Scientist: The target is TrkA, a protein of the Trk potassium uptake system, or possibly one domain of it.

Its sequence is: MYIIIAGVGVIGQQITKILVENKHDVVAVDKNREICESIYAETGALTILGNATDIYVLEQAGAKKADAVICLMHHAADNIACALLAKSLGVPRVISRLRNPAYEGAYRLAGVTGIVRMADLLVNELMMEIEQPKIRKVVTLGSGKAEIYAVKIPPKAKSVGMSIKEIAEKKNFPEQCVFVGNYDEDKGNFQIPRGGNVLHEGDMVFLVSTSQYIKQAADFLTRMK

The starting design, a 63-residue minibinder, is: SAERERRLLFAMVANLDIGQSAWVILDPAGLERLRRVADELAYDREIRVFHRGNFVRIVVDPK

Structure prediction before any mutation:
Amino acid sequence: MYIIIAGVGVIGQQITKILVENKHDVVAVDKNREICESIYAETGALTILGNATDIYVLEQAGAKKADAVICLMHHAADNIACALLAKSLGVPRVISRLRNPAYEGAYRLAGVTGIVRMADLLVNELMMEIEQPKIRKVVTLGSGKAEIYAVKIPPKAKSVGMSIKEIAEKKNFPEQCVFVGNYDEDKGNFQIPRGGNVLHEGDMVFLVSTSQYIKQAADFLTRMK
Amino acid sequence: SAERERRLLFAMVANLDIGQSAWVILDPAGLERLRRVADELAYDREIRVFHRGNFVRIVVDPK
């Protein structure tokens, strides 16, 4: 692919390196001289010293033939301007990080086709580290209609030694929760469970569920003898 | 790779109109590739290449 990276700070440099290693044609654009020198030295990507909110800089970067522009500048206004210009030059895909959710509507009007919501990602990860909850939301599905949850089986849980089939047949286990994965951290083994699979202490089990049923399922799985 | 850099440099210089300039970052080998690209594209225009260390400026003027 032919890709333009607008703003190559810490995140942009890492993305540029990976894209070059994966044999993409990459052009980096940044207005900071020291950053441009670093990205060229680290990645070998063609590096333009310029402002990605300048239409002539985007043209020099090859925006008229680019498959994507990635907007990673600090200020939302700069990313909006870059996105508008990229779309006007015929770029089919514009991807941007979104720091402040208040700007999401403007990003969509500017033609951003892929939005990466930084605050949501960071908050979710930090809450996992702070609270270490027994119920961990891993993935959201169907626009929030369902999620994949992870639940760790504690040592003396009543569920230890039960099969998936036995658990699913219990009246107090919600039928709306379905096992989709089982991970043994000690052995590093991941399994897609079948009804005969048996839970062991310390297993990380993965469930498809909604928020209204997951607590009941997790309480059943983690209940002590 | 050297071939990828040459191809991208060619595309960039070809996109410069008369009266425009660009700044790129190049090492000495890249600067030599750029000078050859500029010579190839100087058919109907004057292309001048200046540098201070790794900071390279390309200026396109009428003949």

Where does the binder sit?

Colleague: Against an exposed strand of the target and the helices beside it. The binder's first strand pairs with that strand, and its first helix lies alongside. All the structures and binding effects here are computed, not measured.

Scientist: What does Arg7Asn do in the binder's first helix? Arg7 forms a salt bridge with the target's Asp25.

Colleague: Predicted affinity falls, so the start remains the running best. Asn7 finds no lasting partner, although binder Arg4 gains a hydrogen bond to the backbone of target Lys23. A short, neutral amide probably cannot replace arginine's reach and charge.

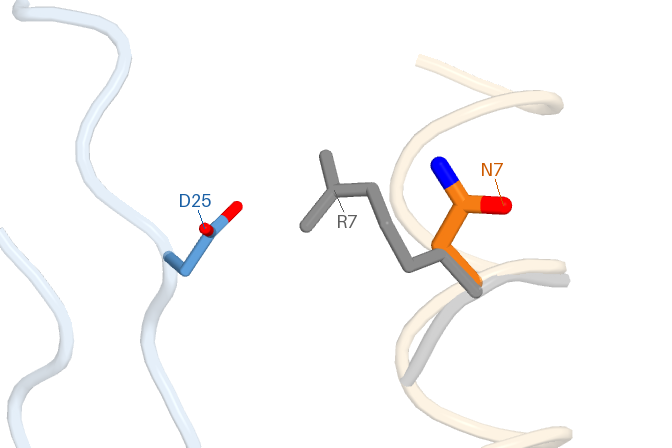
Arg7Asn near target Asp25, with the old side chain gray, the new one orange and target residues blue. Only one of the repeated predictions is pictured each time, with dashes for its possible hydrogen bonds; only those that persist from model to model count as bonds in the text.

Scientist: And Ala22Glu, in the first strand? The alanine only grazes target Gln60.

Colleague: That is expected to hurt badly, and it is dropped. The binder can no longer be placed with confidence, so there are no new contacts to read. Perhaps a long, charged side chain is hard to accommodate beside the paired strands.

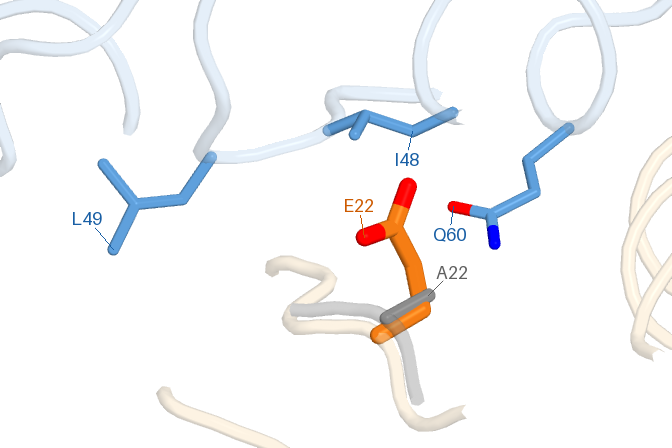
Ala22Glu with target Ile48, Leu49 and Gln60.

Scientist: Leu8, in the binder's helix, rests against target Tyr2, Asp25 and Leu46. What about Leu8Glu?

Colleague: It is predicted to be severely damaging, and leucine stays. No reliable bound arrangement emerges. Glutamate would put a negative charge into a partly hydrophobic patch next to target Asp25, which likely repels it.

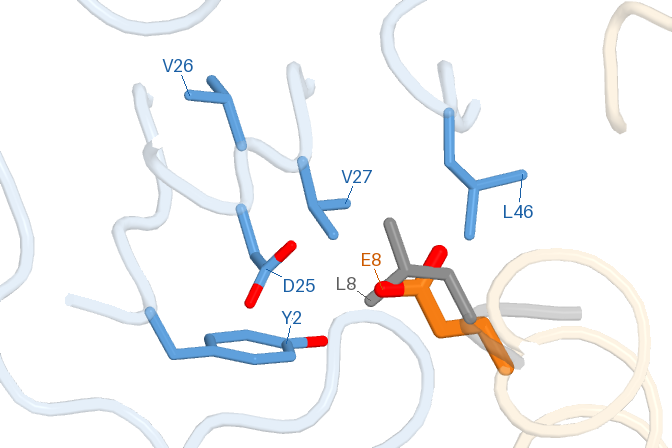
Leu8Glu among target Tyr2, Asp25, Val26, Val27 and Leu46.

Scientist: Asp17Arg reverses the charge of a loop residue with no stable target contact. How does it fare?

Colleague: Predicted affinity rises, making this mutant the running best. Arg17 forms a salt bridge with target Glu59. It also comes near the positive Lys64 of the target, but the attraction apparently outweighs that repulsion.

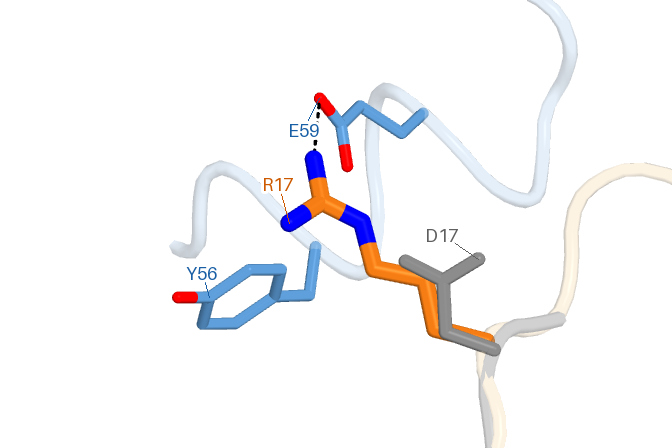
Asp17Arg with target Tyr56 and Glu59.

Scientist: With Arg17 in place, what does Val24Thr do? That strand valine leans on target Ile48.

Colleague: It is predicted to be tolerated, with no clear gain, so it is not kept. Thr24 hydrogen bonds to the backbone of target Thr47, while binder Ile25 and Phe55 lose some packing. Threonine has nearly valine's shape, and the gains and losses may cancel.

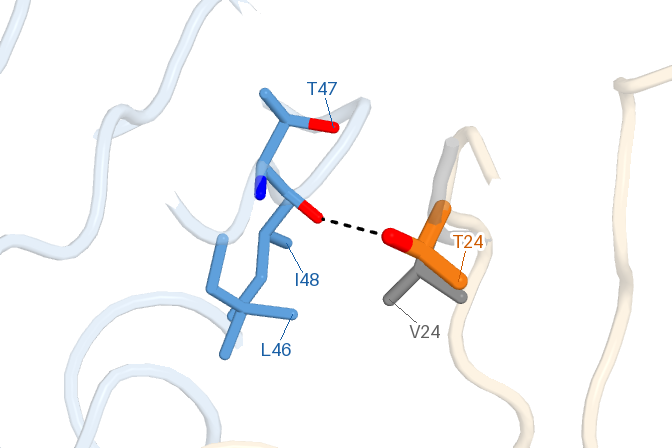
Val24Thr beside target Leu46, Thr47 and Ile48.

Scientist: Its neighbor Ile25 touches target Cys36, Tyr40 and Thr47, and pairs with the Thr47 backbone. What happens with Ile25Phe?

Colleague: The change is expected to hurt, so isoleucine stays. Phe25 keeps the backbone bond but trades packing against target Thr47 for Glu37. Binder Glu5 and Leu26 lose target Tyr40, and binder Leu9 loses target Leu46. Despite new contacts elsewhere, the larger ring seems to shift the fit unfavorably.

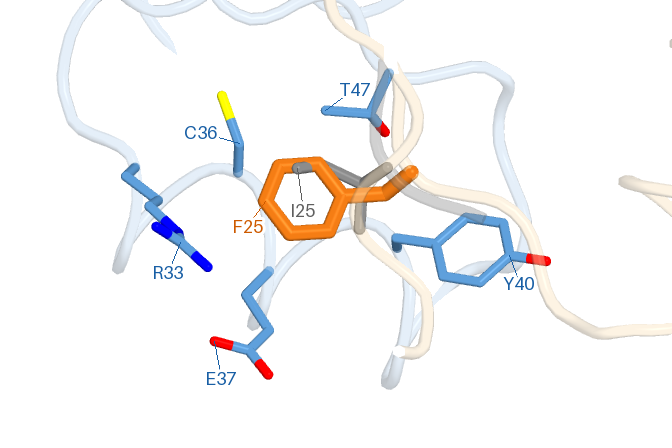
Ile25Phe with target Arg33, Cys36, Glu37, Tyr40 and Thr47.

Scientist: What about Leu8Met, where the leucine meets target Tyr2, Asp25 and Leu46?

Colleague: Predicted affinity is about level, and the running best is unchanged. Met8 keeps those partners and adds target Val26, while binder Leu9 loses target Leu46. A flexible hydrophobic chain can probably fill much the same space.

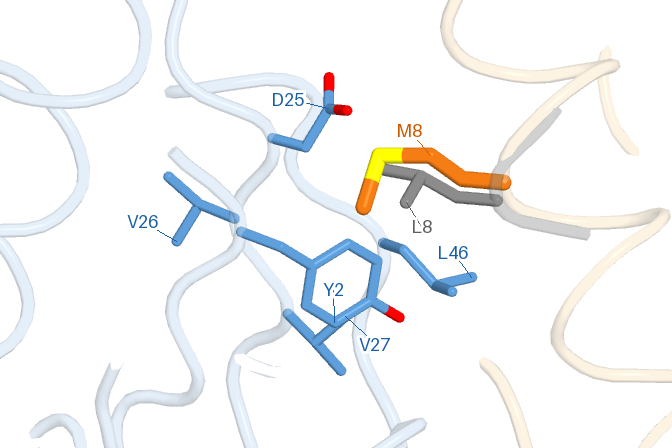
Leu8Met among target Tyr2, Asp25, Val26, Val27 and Leu46.

Scientist: In the binder's first strand, Gln20 hydrogen bonds to target Gln60. How does Gln20Ile do?

Colleague: Predicted affinity falls sharply, and the change is discarded. The complex is too uncertain to assign contacts. Isoleucine's side chain cannot hydrogen bond, but its branching near the backbone may also fit poorly, so the cause is unresolved.

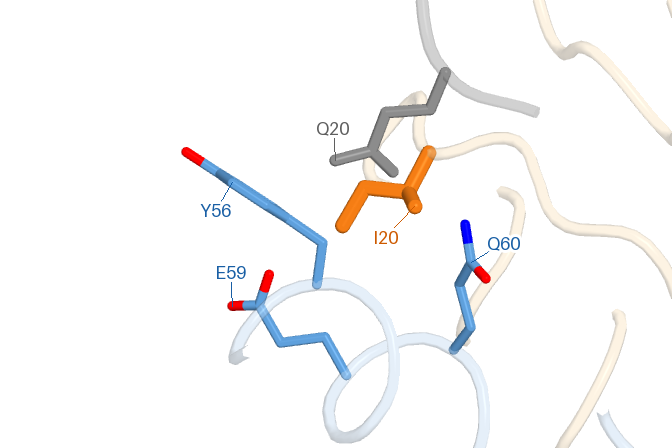
Gln20Ile with target Tyr56, Glu59 and Gln60.

Scientist: Take Leu8Phe+Val24Glu. The leucine contacts target Tyr2, Asp25 and Leu46, and the valine contacts target Ile48.

Colleague: Together they are predicted to be very damaging, and neither is kept. There is no dependable placement of the binder. The ring may crowd its patch, or the glutamate may bury a charge, but this mutant cannot separate the two.

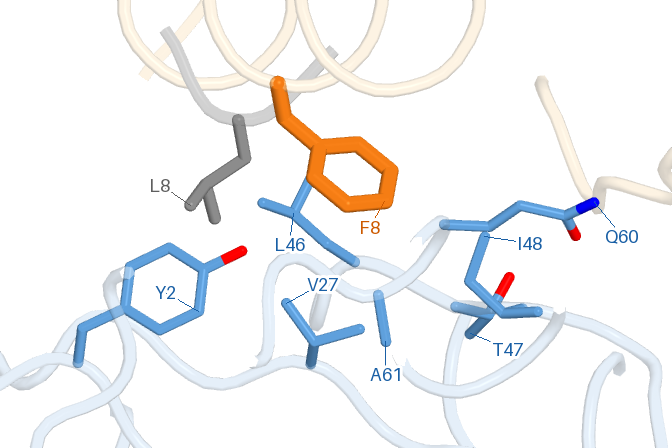
Leu8Phe with target residues including Tyr2, Val27, Leu46 and Ile48.

Scientist: The binder's loop residue Asp27 lies against target Tyr40, hydrogen bonding to it through both backbone and side chain. What of Asp27Val?

Colleague: Predicted affinity falls, so aspartate remains. Val27 still touches the tyrosine, but both hydrogen bonds disappear. Binder Arg4 gains a bond to the backbone of target Lys23, apparently too little to compensate. Position 27 seems to need a polar group.

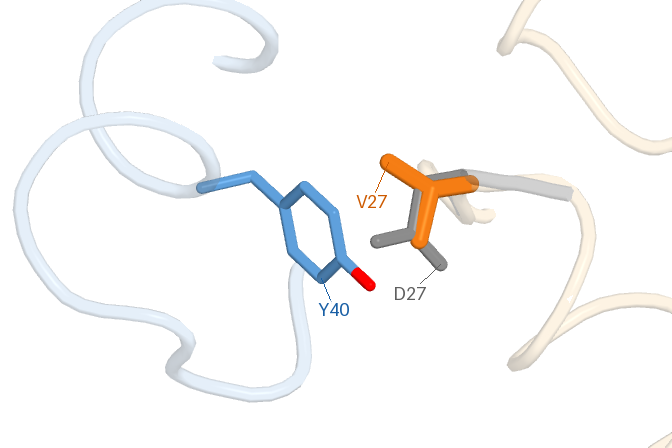
Asp27Val beside target Tyr40.

Scientist: And Ala11Thr, in the first helix, where alanine makes no consistent contact?

Colleague: It is expected to help, and it joins Arg17 in the running best. Thr11 reaches target Lys65. Binder Asn15 now also rests on target Glu59, and binder Val24 switches from target Ile48 to Leu46. The larger side chain plausibly fills a gap that alanine leaves open.

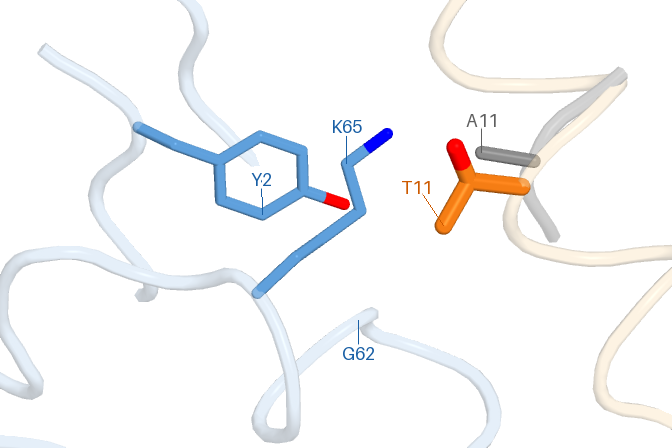
Ala11Thr with target Tyr2, Gly62 and Lys65.

Scientist: In that helix, Leu8 now touches target Tyr2, Asp25, Val27 and Leu46, while Asn15 touches target Glu59 and hydrogen bonds to its backbone. What does Leu8Val+Asn15Leu do?

Colleague: Predicted affinity falls steeply, and the pair is dropped. Val8 does not reach target Val27, and Leu15 meets target Gly62 instead of Glu59. Some contacts form elsewhere, but binder Arg4 loses its salt bridge to target Asp25, and binder Glu5 its bond to target Tyr40. Either change could unsettle the helix.

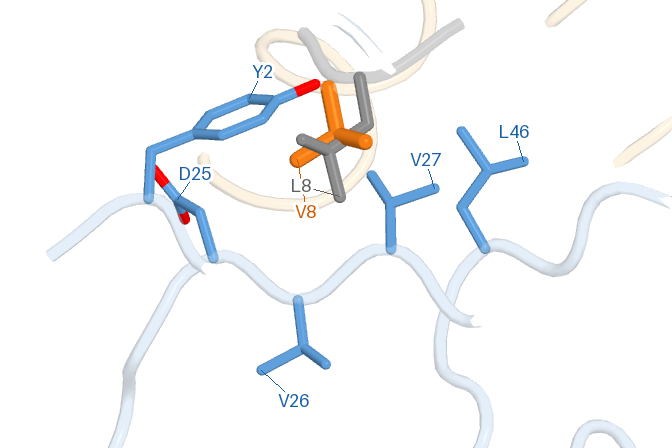
Leu8Val among target Tyr2, Asp25, Val26, Val27 and Leu46.

Scientist: How about Arg4Ala+Leu9Val, on the same helix? The arginine lies against target Lys23 and Asp25, with a salt bridge to the latter, and the leucine against target Leu46.

Colleague: This mutant is expected to hurt greatly, so the running best stands. Ala4 only brushes target Asp25, Val9 scarcely reaches target Leu46, and binder Arg17 loses contact with target Tyr56. Both replacements are probably too short, though their shares of the loss are unknown.

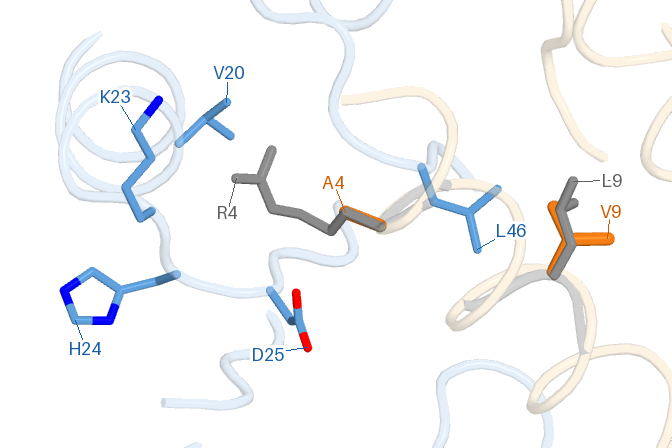
Arg4Ala+Leu9Val with target Val20, Lys23, His24, Asp25 and Leu46.

Scientist: Consider Leu16Ile+Trp23Asp. The loop leucine touches target Gln60, and the strand tryptophan rests on target Leu49 and pairs with its backbone.

Colleague: The pair is predicted to be advantageous, and both enter the running best. Ile16 and Asp23 keep those same contacts. Nearby, binder Ser21 gains a backbone hydrogen bond to target Gln60 as binder Gln20 loses its bond there, and binder Met12 reaches target Leu46, among other packing shifts. These exchanges do not clearly explain the gain, and neither change can be credited alone.

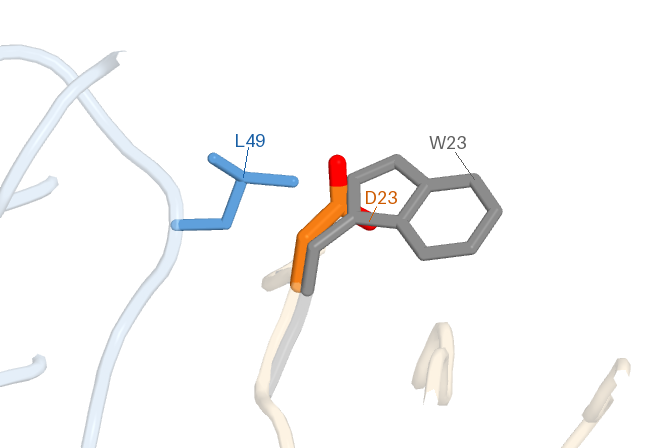
Trp23Asp beside target Leu49.

Scientist: What about Ala22Val+Asp27Ser? The alanine skims target Gln60, and the aspartate has its packing and hydrogen bonds with target Tyr40.

Colleague: Predicted affinity hardly moves, and neither is carried forward. Val22 settles against target Ile48 and Gln60, while binder Ile16 and Ser21 lose their contacts with Gln60 and binder Gln20 regains its bond. Ser27 preserves the interactions with target Tyr40, suggesting that hydrogen bonding matters more there than charge, although the two changes could offset each other.

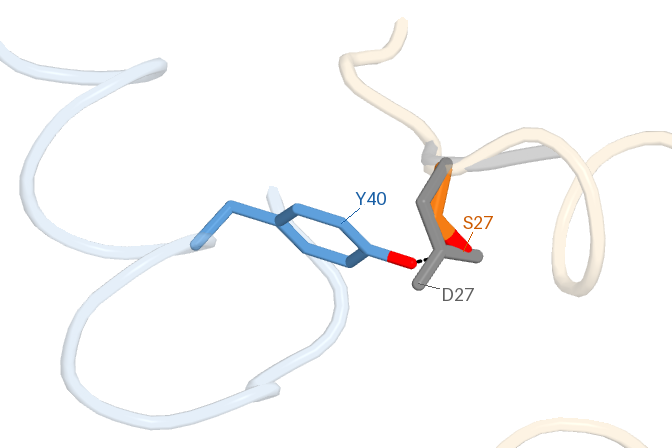
Asp27Ser beside target Tyr40.

Scientist: And Leu8Phe+Asn15Asp? Here the leucine meets target Tyr2, Asp25 and Leu46, and the asparagine touches target Glu59 and bonds to its backbone.

Colleague: That is predicted to be highly damaging, and it is set aside. Phe8 retains only target Leu46, and Asp15 makes just glancing contact with target Glu59 and Gln60. Binder Arg4, Leu9 and Met12 lose packing, despite gains elsewhere. The ring may be too bulky, and aspartate lacks the amide's hydrogen bond donor while bringing like charge toward the glutamate. Either could be responsible.

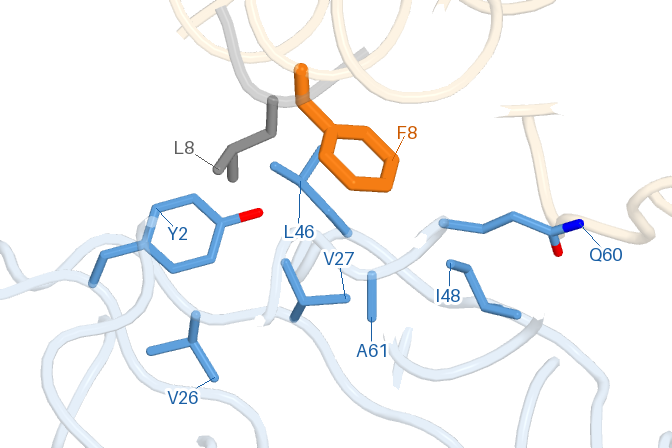
Leu8Phe with target residues including Tyr2, Val26, Val27 and Leu46.

Scientist: Which design comes out best overall?

Colleague: The one carrying Ala11Thr+Leu16Ile+Asp17Arg+Trp23Asp. Its predicted binding is far better than the start's, and its interface is modelled with confidence.

Its sequence is: SAERERRLLFTMVANIRIGQSADVILDPAGLERLRRVADELAYDREIRVFHRGNFVRIVVDPK

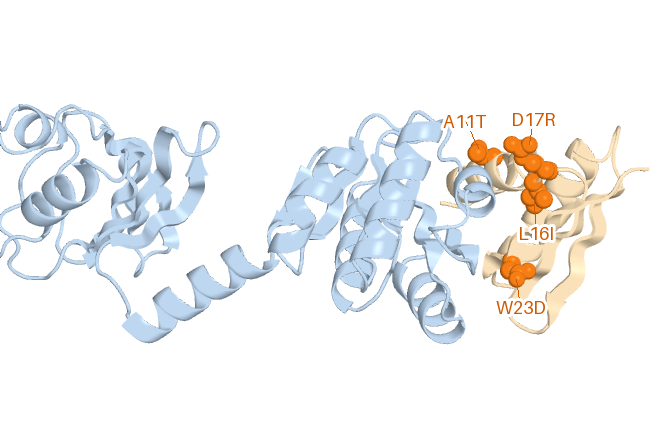
The whole final complex, with the target pale blue, the binder pale orange and side chains that differ from the start as orange spheres.

Scientist: So what does this target want from a binder?

Colleague: The predictions favor a strand whose positions 23 and 25 pair with the backbone of target Leu49 and Thr47, beside a helix whose Leu8, Leu9 and Met12 cover target Leu46. On the binder, position 8 suits leucine or methionine, 24 takes valine or threonine, and 25 prefers isoleucine to phenylalanine. Position 23 needs no large ring, at least alongside Ile16.

Around that core, they favor arginines at 7 and 17 facing target Asp25 and Glu59, threonine at 11 against target Lys65, glutamine over isoleucine at 20, and a small hydrogen-bonding residue at 27 for target Tyr40.

They disfavor glutamate at binder positions 8 and 22. With less certainty, because the evidence comes from paired changes, they also argue against phenylalanine or valine at 8, glutamate at 24, replacing the binder's Asn15, and shortening its Arg4 and Leu9.